# Side-chain swaps in a minibinder against a Pseudoalteromonas HPt domain protein

The target is an HPt (histidine phosphotransfer) domain-containing protein from Pseudoalteromonas, and the sequence used here may be just one domain of it. Its binding site is almost entirely helical, with hydrophobic side chains lying among charged and polar ones.

Target sequence: MNTQPDELKTLNRSTIIDLVGDEPDKIKKFHSEFLAQAASVLKTIVKSFNINDFGELKSQAHFLKTSARAVGAERSAYFLETIEHYSLAKNKAAIKQVIIKLNSEFIAIKKELTNGE

Starting minibinder, 87 residues: SKEELEALRQQVLKVIEEIEEAIANDDSDDELFDLLMKMERLLFAYFQVFVALGGGRNPDLVKEREDLLQDVEDVLEAISEHYRRKR

Co-folded model of the target and the binder:
């Protein structure tokens, strides 16, 4: 961990421009795809959390972290990496707190996509 | 199924090769974007099957997925480098 999560961006626009170019329609399509996938993965993370399946938790967090980094969702990637670490430690209480922060972060991303026209 | 998981893994690897070829041939930005979207959709389908099989409990499948994700991360960096050179 190199910085506090409040210092990380909800969406770093330069990251997605590096992948798809400065093309507003492509950027919006890629971010929308990420958010749809993120919502689905979060549901499976919660299911795995409820049944103490820390292996699946780590696996799911790692997958979504890759996608979050690709779209520039830096704070999301930080929380997902944190979930990976706590899943290895089997620290359920810490995982729960980070899942709550991750859900709030996805809400923040959605607000930026709908307001940041 | 396990057969579906392997088929999806191979499809992701094939799209990675297509992206690398597209970069090397300086193919159009639209073609590269279509390949990128295809890779992301295939990877997500792979993830869904992986979870349905309980793959996170199988050390061999976890290693296989980690290798695949590394290949994905490597090609994403290659795309980023390509665009930085083109602008």
């Amino acid at each position: 961990m190199n910085t506090q999560p409040d210092e990380l961006k909800t969406l770093n626009r330069s990251t997605i421009i590096d992948l798809v170019g400065d093309e507003p329609d492509k950027i919006k399509k890629f971010h929308s795809e990420f958010l749809a996938q993120a919502a689905s993965v979060l549901k499976t993370i919660v299911k795995s959390f409820n049944i103490n399946d820390f292996g699946e938790l780590k696996s799911q967090a790692h997958f979504l972290k890759t996608s979050a980094r690709a779209v520039g969702a830096e704070r999301s990637a930080y929380f997902l990496e944190t979930i990976e670490h706590y899943s290895l430690a089997k620290n359920k209480a810490a995982i729960k707190q980070v899942i709550i922060k991750l859900n709030s972060e996805f809400i923040a991303i959605k607000k930026e996509l709908t307001n940041g026209e | 199924s396990k057969e579906e998981l392997e088929a999806l893994r191979q499809q992701v690897l094939k799209v990675i090769e297509e992206i690398e070829e597209a970069i090397a041939n300086d193919d159009s930005d639209d073609e590269l974007f279509d390949l990128l979207m295809k890779m992301e959709r295939l990877l997500f389908a792979y993830f869904q099957v992986f979870v349905a099989l309980g793959g996170g409990r199988n050390p061999d499948l976890v290693k296989e997925r980690e290798d695949l994700l590394q290949d994905v991360e490597d090609v994403l960096e290659a795309i980023s480098e390509h665009y930085r050179r083109k602008r």

At the start, binder helix 2 runs along target Lys26, Phe30, Gln37 and Phe63. The loop that follows meets target Asp53 and Glu56, and helix 3 passes target Ser59 and Thr66 on its way to Asp18 and Leu19.

All structures and outcomes here are computed predictions, untested by experiment. Each mutant is built on, and compared with, the current lead, meaning the best design so far. Swapped residues always belong to the binder.

## Ser80 to Asn

Owing to the swap of Ser80 to Asn, the complex is predicted to weaken greatly. Ser80, in helix 3, only grazes target Asp18 and Leu19, and the mutant cannot be placed reliably on the target. There may be too little room for a larger side chain, though such light contacts do not establish the cause.

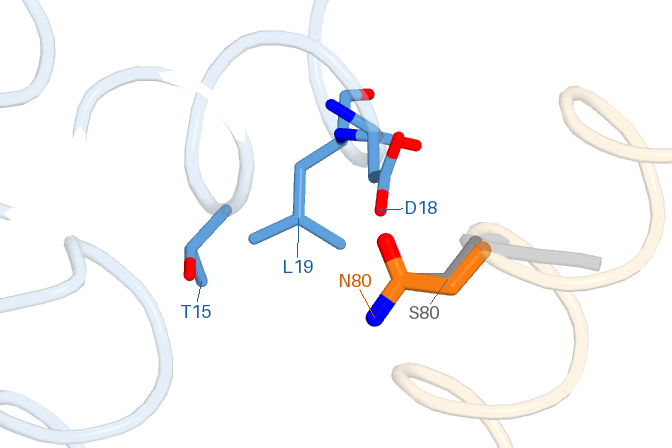
Ser80 to Asn laid onto the earlier pose, with the old side chain gray, the new one orange, and target Thr15, Asp18 and Leu19 blue. Dashes in these pictures mark polar contacts in a single prediction; only those that persist from model to model count as bonds in the text.

## Phe50 to Ser

Swapping Phe50 to Ser sharply weakens predicted affinity for the target. The helix 2 ring only brushes target Ser59, yet with serine no dependable binding arrangement emerges. The ring may support the binder's own fold, which its target contacts would not reveal.

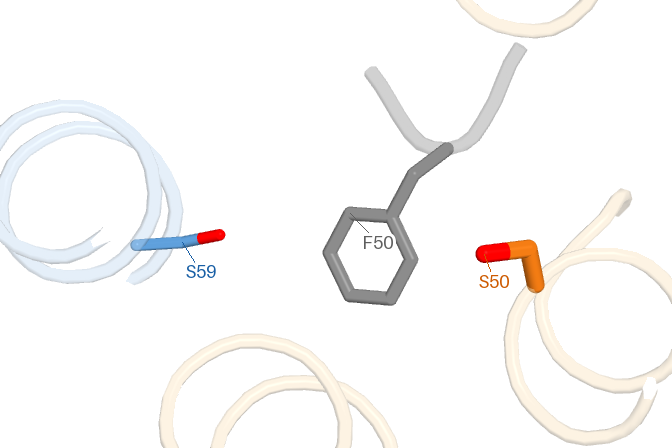
Phe50 to Ser laid onto the earlier pose, beside target Ser59.

## Met37 to Asn

Should the binder carry Met37 to Asn, its affinity is expected to fall steeply. Met37, in helix 2, lies against target Lys29, Phe30 and Glu33, whereas the mutant's position is uncertain. Short, polar asparagine probably cannot cover the ring of target Phe30 as flexible, nonpolar methionine does.

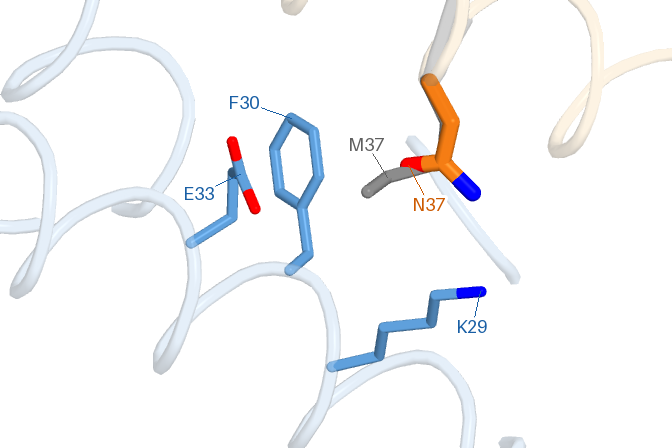
Met37 to Asn laid onto the earlier pose, with target Lys29, Phe30 and Glu33.

## Arg57 to Glu

After Arg57 to Glu, the computed affinity is about the same. A salt bridge from the binder's loop to target Asp53 gives way to neighboring negative charges. The pairing seems to matter little, perhaps because water screens it. The starting design remains the current lead.

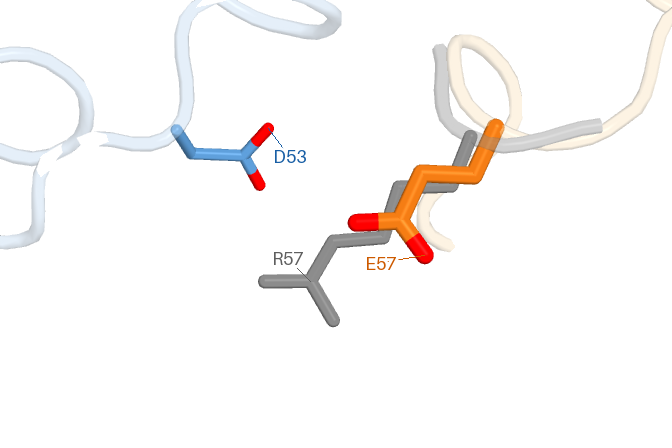
Arg57 to Glu beside target Asp53.

## Gly56 to Lys

For the Gly56 to Lys mutant, the interface is predicted to bind far worse. This loop glycine makes a backbone hydrogen bond with target Glu56, and the mutant has no trustworthy placement. Although lysine might complement that acidic residue, glycine allows backbone angles that other residues resist, and the loop may depend on them.

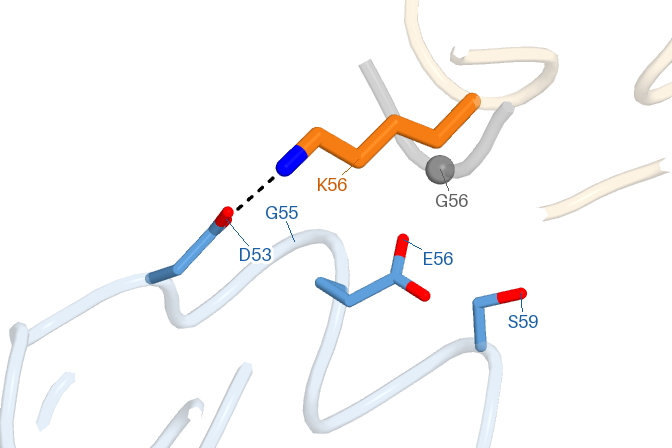
Gly56 to Lys with target Asp53, Gly55, Glu56 and Ser59.

## Glu40 to Lys

The Glu40 to Lys mutant is modelled as roughly affinity-preserving. Either side chain rests against target Phe30 from helix 2, presumably through its hydrocarbon stem, so the sign of the charge seems unimportant. Elsewhere, binder Val51 reaches target Thr44 and binder Arg87 hydrogen-bonds to the backbone of target Ile17, while binder Gly55 loses its backbone bond to target Glu56. The swap is not kept.

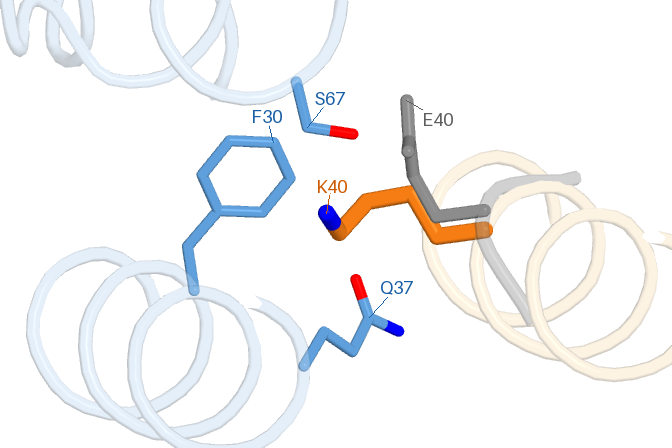
Glu40 to Lys with target Phe30, Gln37 and Ser67.

## Asp30 to Tyr

Owing to Asp30 to Tyr, the modelled complex weakens. Asp30, in helix 2, forms a salt bridge with target Lys26, which a bulky, neutral tyrosine cannot reproduce. That loss is a plausible cause, but the mutant's placement is too uncertain to read new contacts from it.

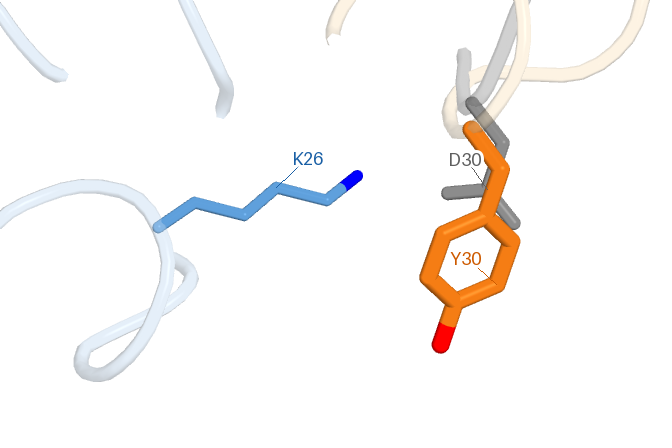
Asp30 to Tyr beside target Lys26.

## Glu40 to Val and Leu76 to Phe

Pairing Glu40 to Val with Leu76 to Phe greatly improves predicted affinity. Val40 keeps the contact with target Phe30 without putting a charge beside the ring. In helix 3, Phe76 still touches target Leu19 and extends to target Ala70, while binder Val51 gains contact with target Gln60.

Better matching of nonpolar surfaces is the likely reason, though neither swap is tested alone and neither can take the credit. Both are carried forward in the new current lead.

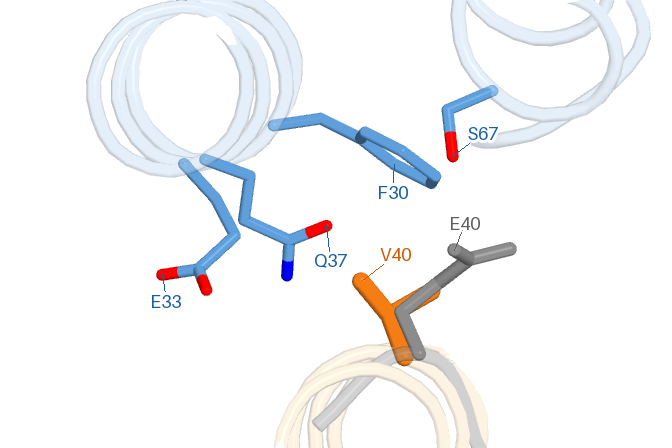
Glu40 to Val with target Phe30, Glu33, Gln37 and Ser67.

## Met37 to Tyr and Arg84 to Tyr

Should the binder carry both Met37 to Tyr and Arg84 to Tyr, its affinity is expected to fall a long way. Tyr37 retains methionine's contacts with target Phe30 and Glu33 and adds target Lys29. In helix 3, Tyr84 gives up the salt bridge to target Asp18 and finds no lasting partner. Binder Tyr83 also leaves that aspartate, and binder Val51 leaves target Gln60. The lost charge pairing, crowding at position 37, or both could be responsible.

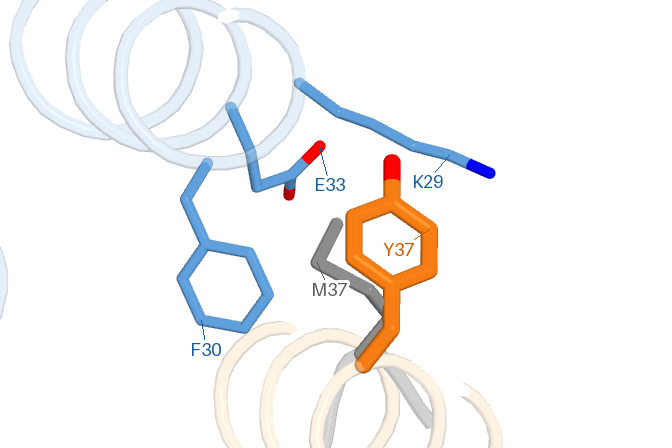
Met37 to Tyr with target Lys29, Phe30 and Glu33.

## Arg65 to His

After Arg65 to His, the predicted affinity is higher. Arg65, in helix 3, lies against target Ser59 and hydrogen-bonds to both its backbone and its side chain. Histidine keeps the backbone bond and settles against target Phe63, where a compact ring may suit the aromatic surface better.

Binder Phe47 shifts from target Val41 to Ser59, binder Phe50 also closes on that serine, and binder Glu66 gains a salt bridge to target Lys58. Some of the benefit may come from these adjustments. His65 joins the current lead.

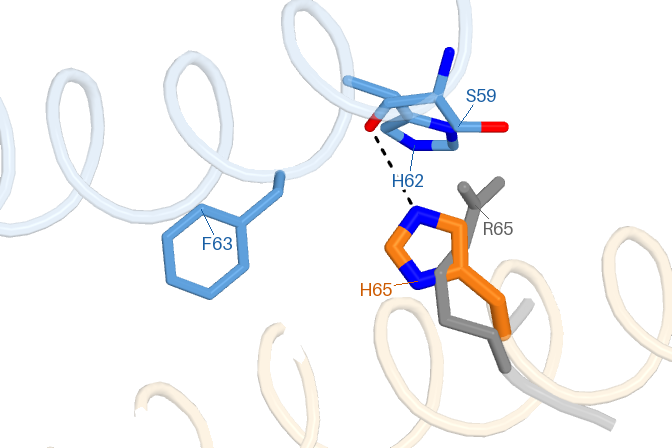
Arg65 to His with target Ser59, His62 and Phe63.

## Gln48 to Arg and Phe50 to Asp

For the mutant with Gln48 to Arg and Phe50 to Asp, the interface is modelled to bind worse. In helix 2, Gln48 hardly reaches target Ser40, while Arg48 hydrogen-bonds to target Gln37. Asp50 replaces a ring resting on target Ser59 with a negative charge near target Glu56.

Binder Phe44 gains target Val41, Leu64 and Ser67, but binder His65 loses its bond to the target Ser59 backbone. Removing Phe50 is the likelier cause, given the earlier serine result, and repulsion may add to it, though the swaps are not separated here.

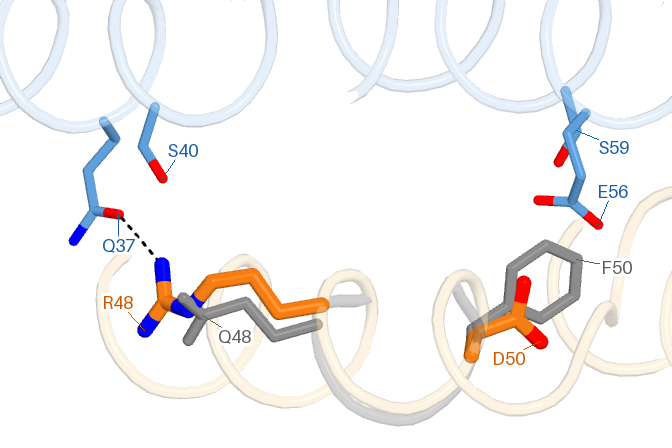
Gln48 to Arg and Phe50 to Asp with target Gln37, Ser40, Glu56 and Ser59.

## Phe44 to Thr and Val62 to Glu

The mutant combining Phe44 to Thr and Val62 to Glu is predicted to be strongly affinity-lowering. Phe44, in helix 2, covers target Gln37 and Phe63, whereas threonine only hydrogen-bonds to the glutamine. In helix 3, Glu62 trades valine's faint contact with target Ser59 for a salt bridge to target Lys58. The new polar links may fail to repay the lost nonpolar cover, although either swap could contribute.

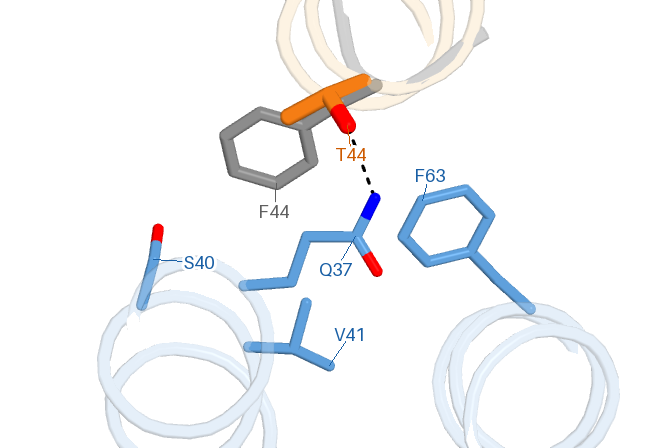
Phe44 to Thr with target Gln37, Ser40, Val41 and Phe63.

## Leu69 to Tyr and Val72 to Asn

Owing to Leu69 to Tyr and Val72 to Asn, both in helix 3, the complex is expected to weaken. Leu69 fits against target His62, Phe63 and Thr66, and tyrosine loses the threonine. Asn72 also loses valine's marginal touch on that residue, and binder Glu73 stops hydrogen-bonding to it.

Meanwhile, binder Phe47 returns from target Ser59 to Val41, and binder His65 moves its bond from the serine's backbone to its side chain. Helix 3 appears less well seated around target Thr66, with no way to single out either swap.

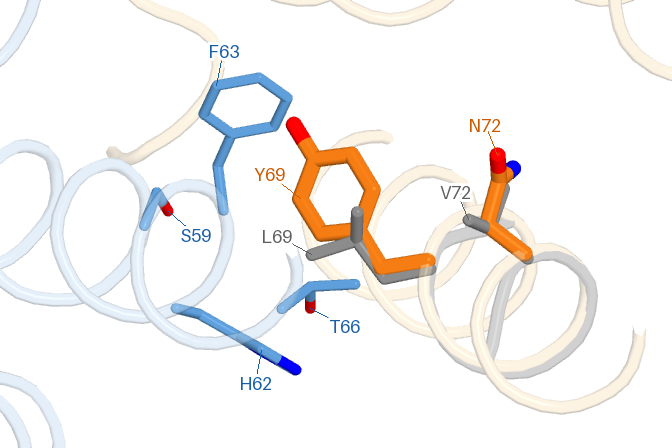
Leu69 to Tyr and Val72 to Asn with target Ser59, His62, Phe63 and Thr66.

## Ile79 to Val

Swapping Ile79 to Val leaves predicted affinity much as it is. Both branched, nonpolar side chains reach target Leu19 from helix 3, so isoleucine's extra carbon seems dispensable. The current lead keeps Ile79.

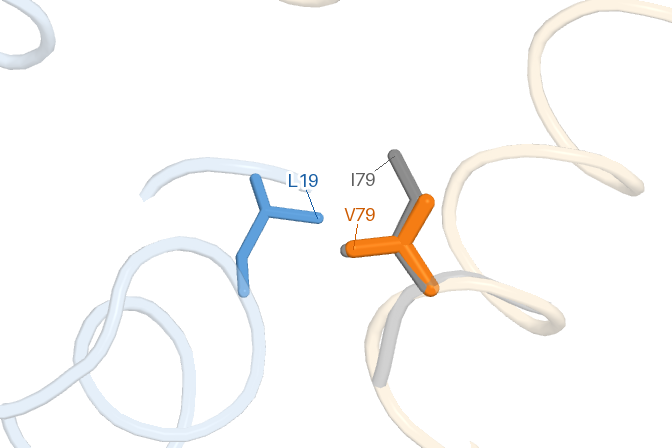
Ile79 to Val beside target Leu19.

## Tyr83 to Val

Should the binder carry Tyr83 to Val, its affinity is expected to hold roughly steady. Tyrosine lies over target Leu19 and Val20, while valine touches target Asp18 instead. This position late in helix 3 apparently does not need a ring, but the swap brings no clear gain and is dropped.

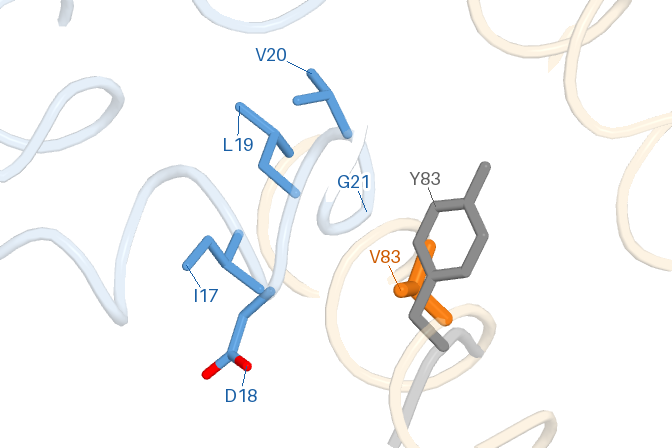
Tyr83 to Val with target Ile17, Asp18, Leu19, Val20 and Gly21.

## Met37 to Lys

After Met37 to Lys, the computed affinity is lower. Lysine still touches target Phe30, but it loses target Glu33 and brings a positive charge close to target Lys29. Binder Phe47 also moves from target Ser59 to Val41. Taken with the other swaps at position 37, this suggests a preference for a flexible, nonpolar side chain.

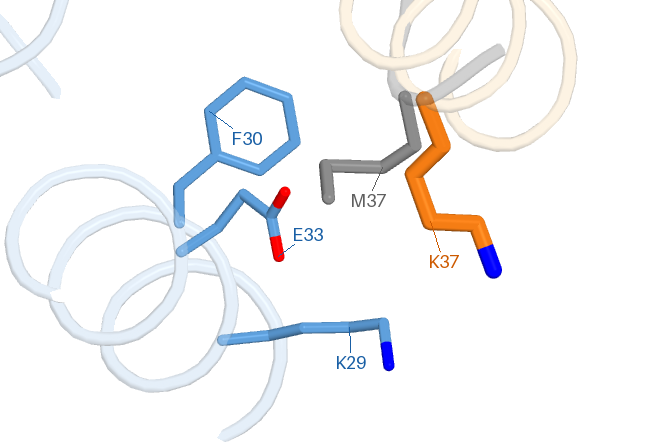
Met37 to Lys with target Lys29, Phe30 and Glu33.

## Phe47 to Asn

For the Phe47 to Asn mutant, the interface is predicted to bind better. Phe47, in helix 2, sits against target Ser59, Gln60 and Phe63. Asparagine stays in touch with the phenylalanine and hydrogen-bonds to the glutamine, so a small amide may suit this partly polar spot.

Binder Val40 gains a backbone hydrogen bond with target Gln37, and binder Phe50 and Val51 reach target Glu56 and Thr44, respectively. These gains apparently outweigh the hydrogen bonds lost by binder Gly55, His65 and Glu73. Asn47 enters the current lead.

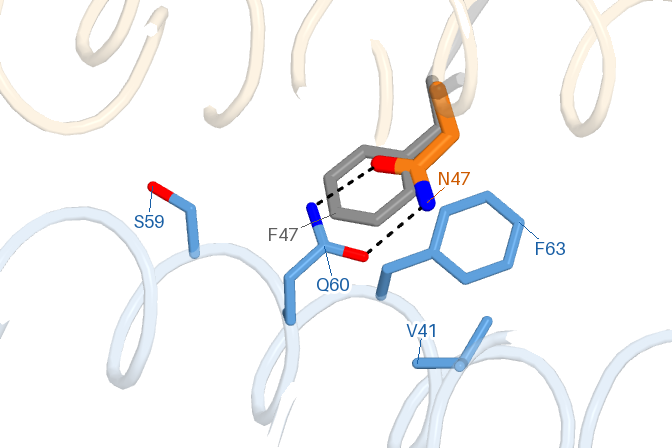
Phe47 to Asn with target Val41, Ser59, Gln60 and Phe63.

## Phe44 to Leu

The Phe44 to Leu mutant is modelled as essentially affinity-preserving. Leucine holds on to target Gln37 and Phe63 but not Ser40, and binder Glu66 loses contact with target His62. A sizeable nonpolar side chain seems sufficient here, aromatic or not. The current lead keeps Phe44.

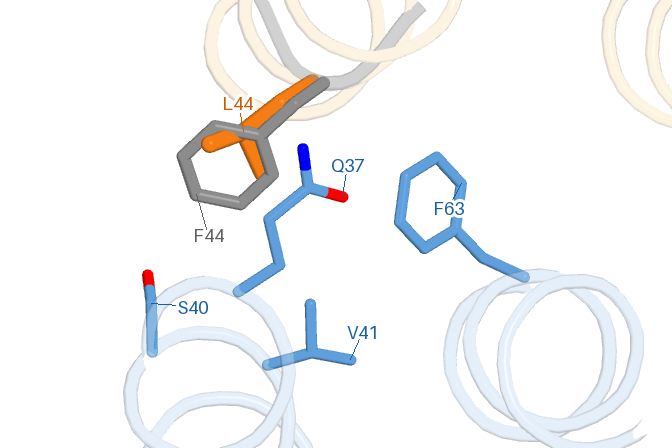
Phe44 to Leu with target Gln37, Ser40, Val41 and Phe63.

## The final design

The best design overall carries Glu40 to Val, Phe47 to Asn, Arg65 to His and Leu76 to Phe. It is predicted to bind far better than the starting design, and its interface is modelled with confidence.

Final sequence: SKEELEALRQQVLKVIEEIEEAIANDDSDDELFDLLMKMVRLLFAYNQVFVALGGGRNPDLVKEHEDLLQDVEDVFEAISEHYRRKR

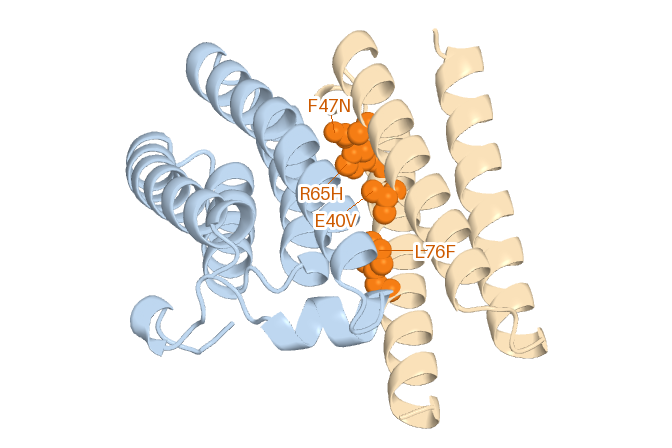
The whole final complex, with the target pale blue, the binder pale orange and the side chains that differ from the start as orange spheres.

## What this target wants from a binder

The predictions favor nonpolar cover for target Leu19, Phe30 and Phe63. Binder Leu36, Met37 and Val40 meet target Phe30, binder Leu43, Phe44 and Leu69 meet target Phe63, and binder Phe76, Ile79 and Tyr83 meet target Leu19. The benefit of Val40 and Phe76 is shown only as a pair. Leucine at binder position 44 and valine at 79 or 83 are each tolerated.

Around target Ser59 and Gln60, the models prefer compact polar side chains, namely binder Asn47 and His65. They also favor keeping binder Asp30 opposite target Lys26 and, less certainly, binder Arg84 opposite target Asp18. The charge at binder position 57 matters little.

The predictions argue against polar or charged replacements for binder Met37, and for leaving binder Phe50, Gly56 and Ser80 alone, however modest their contacts look. A new hydrogen bond or salt bridge is no guarantee of better predicted binding, especially where it comes with the loss of nonpolar bulk at binder position 44 or 50.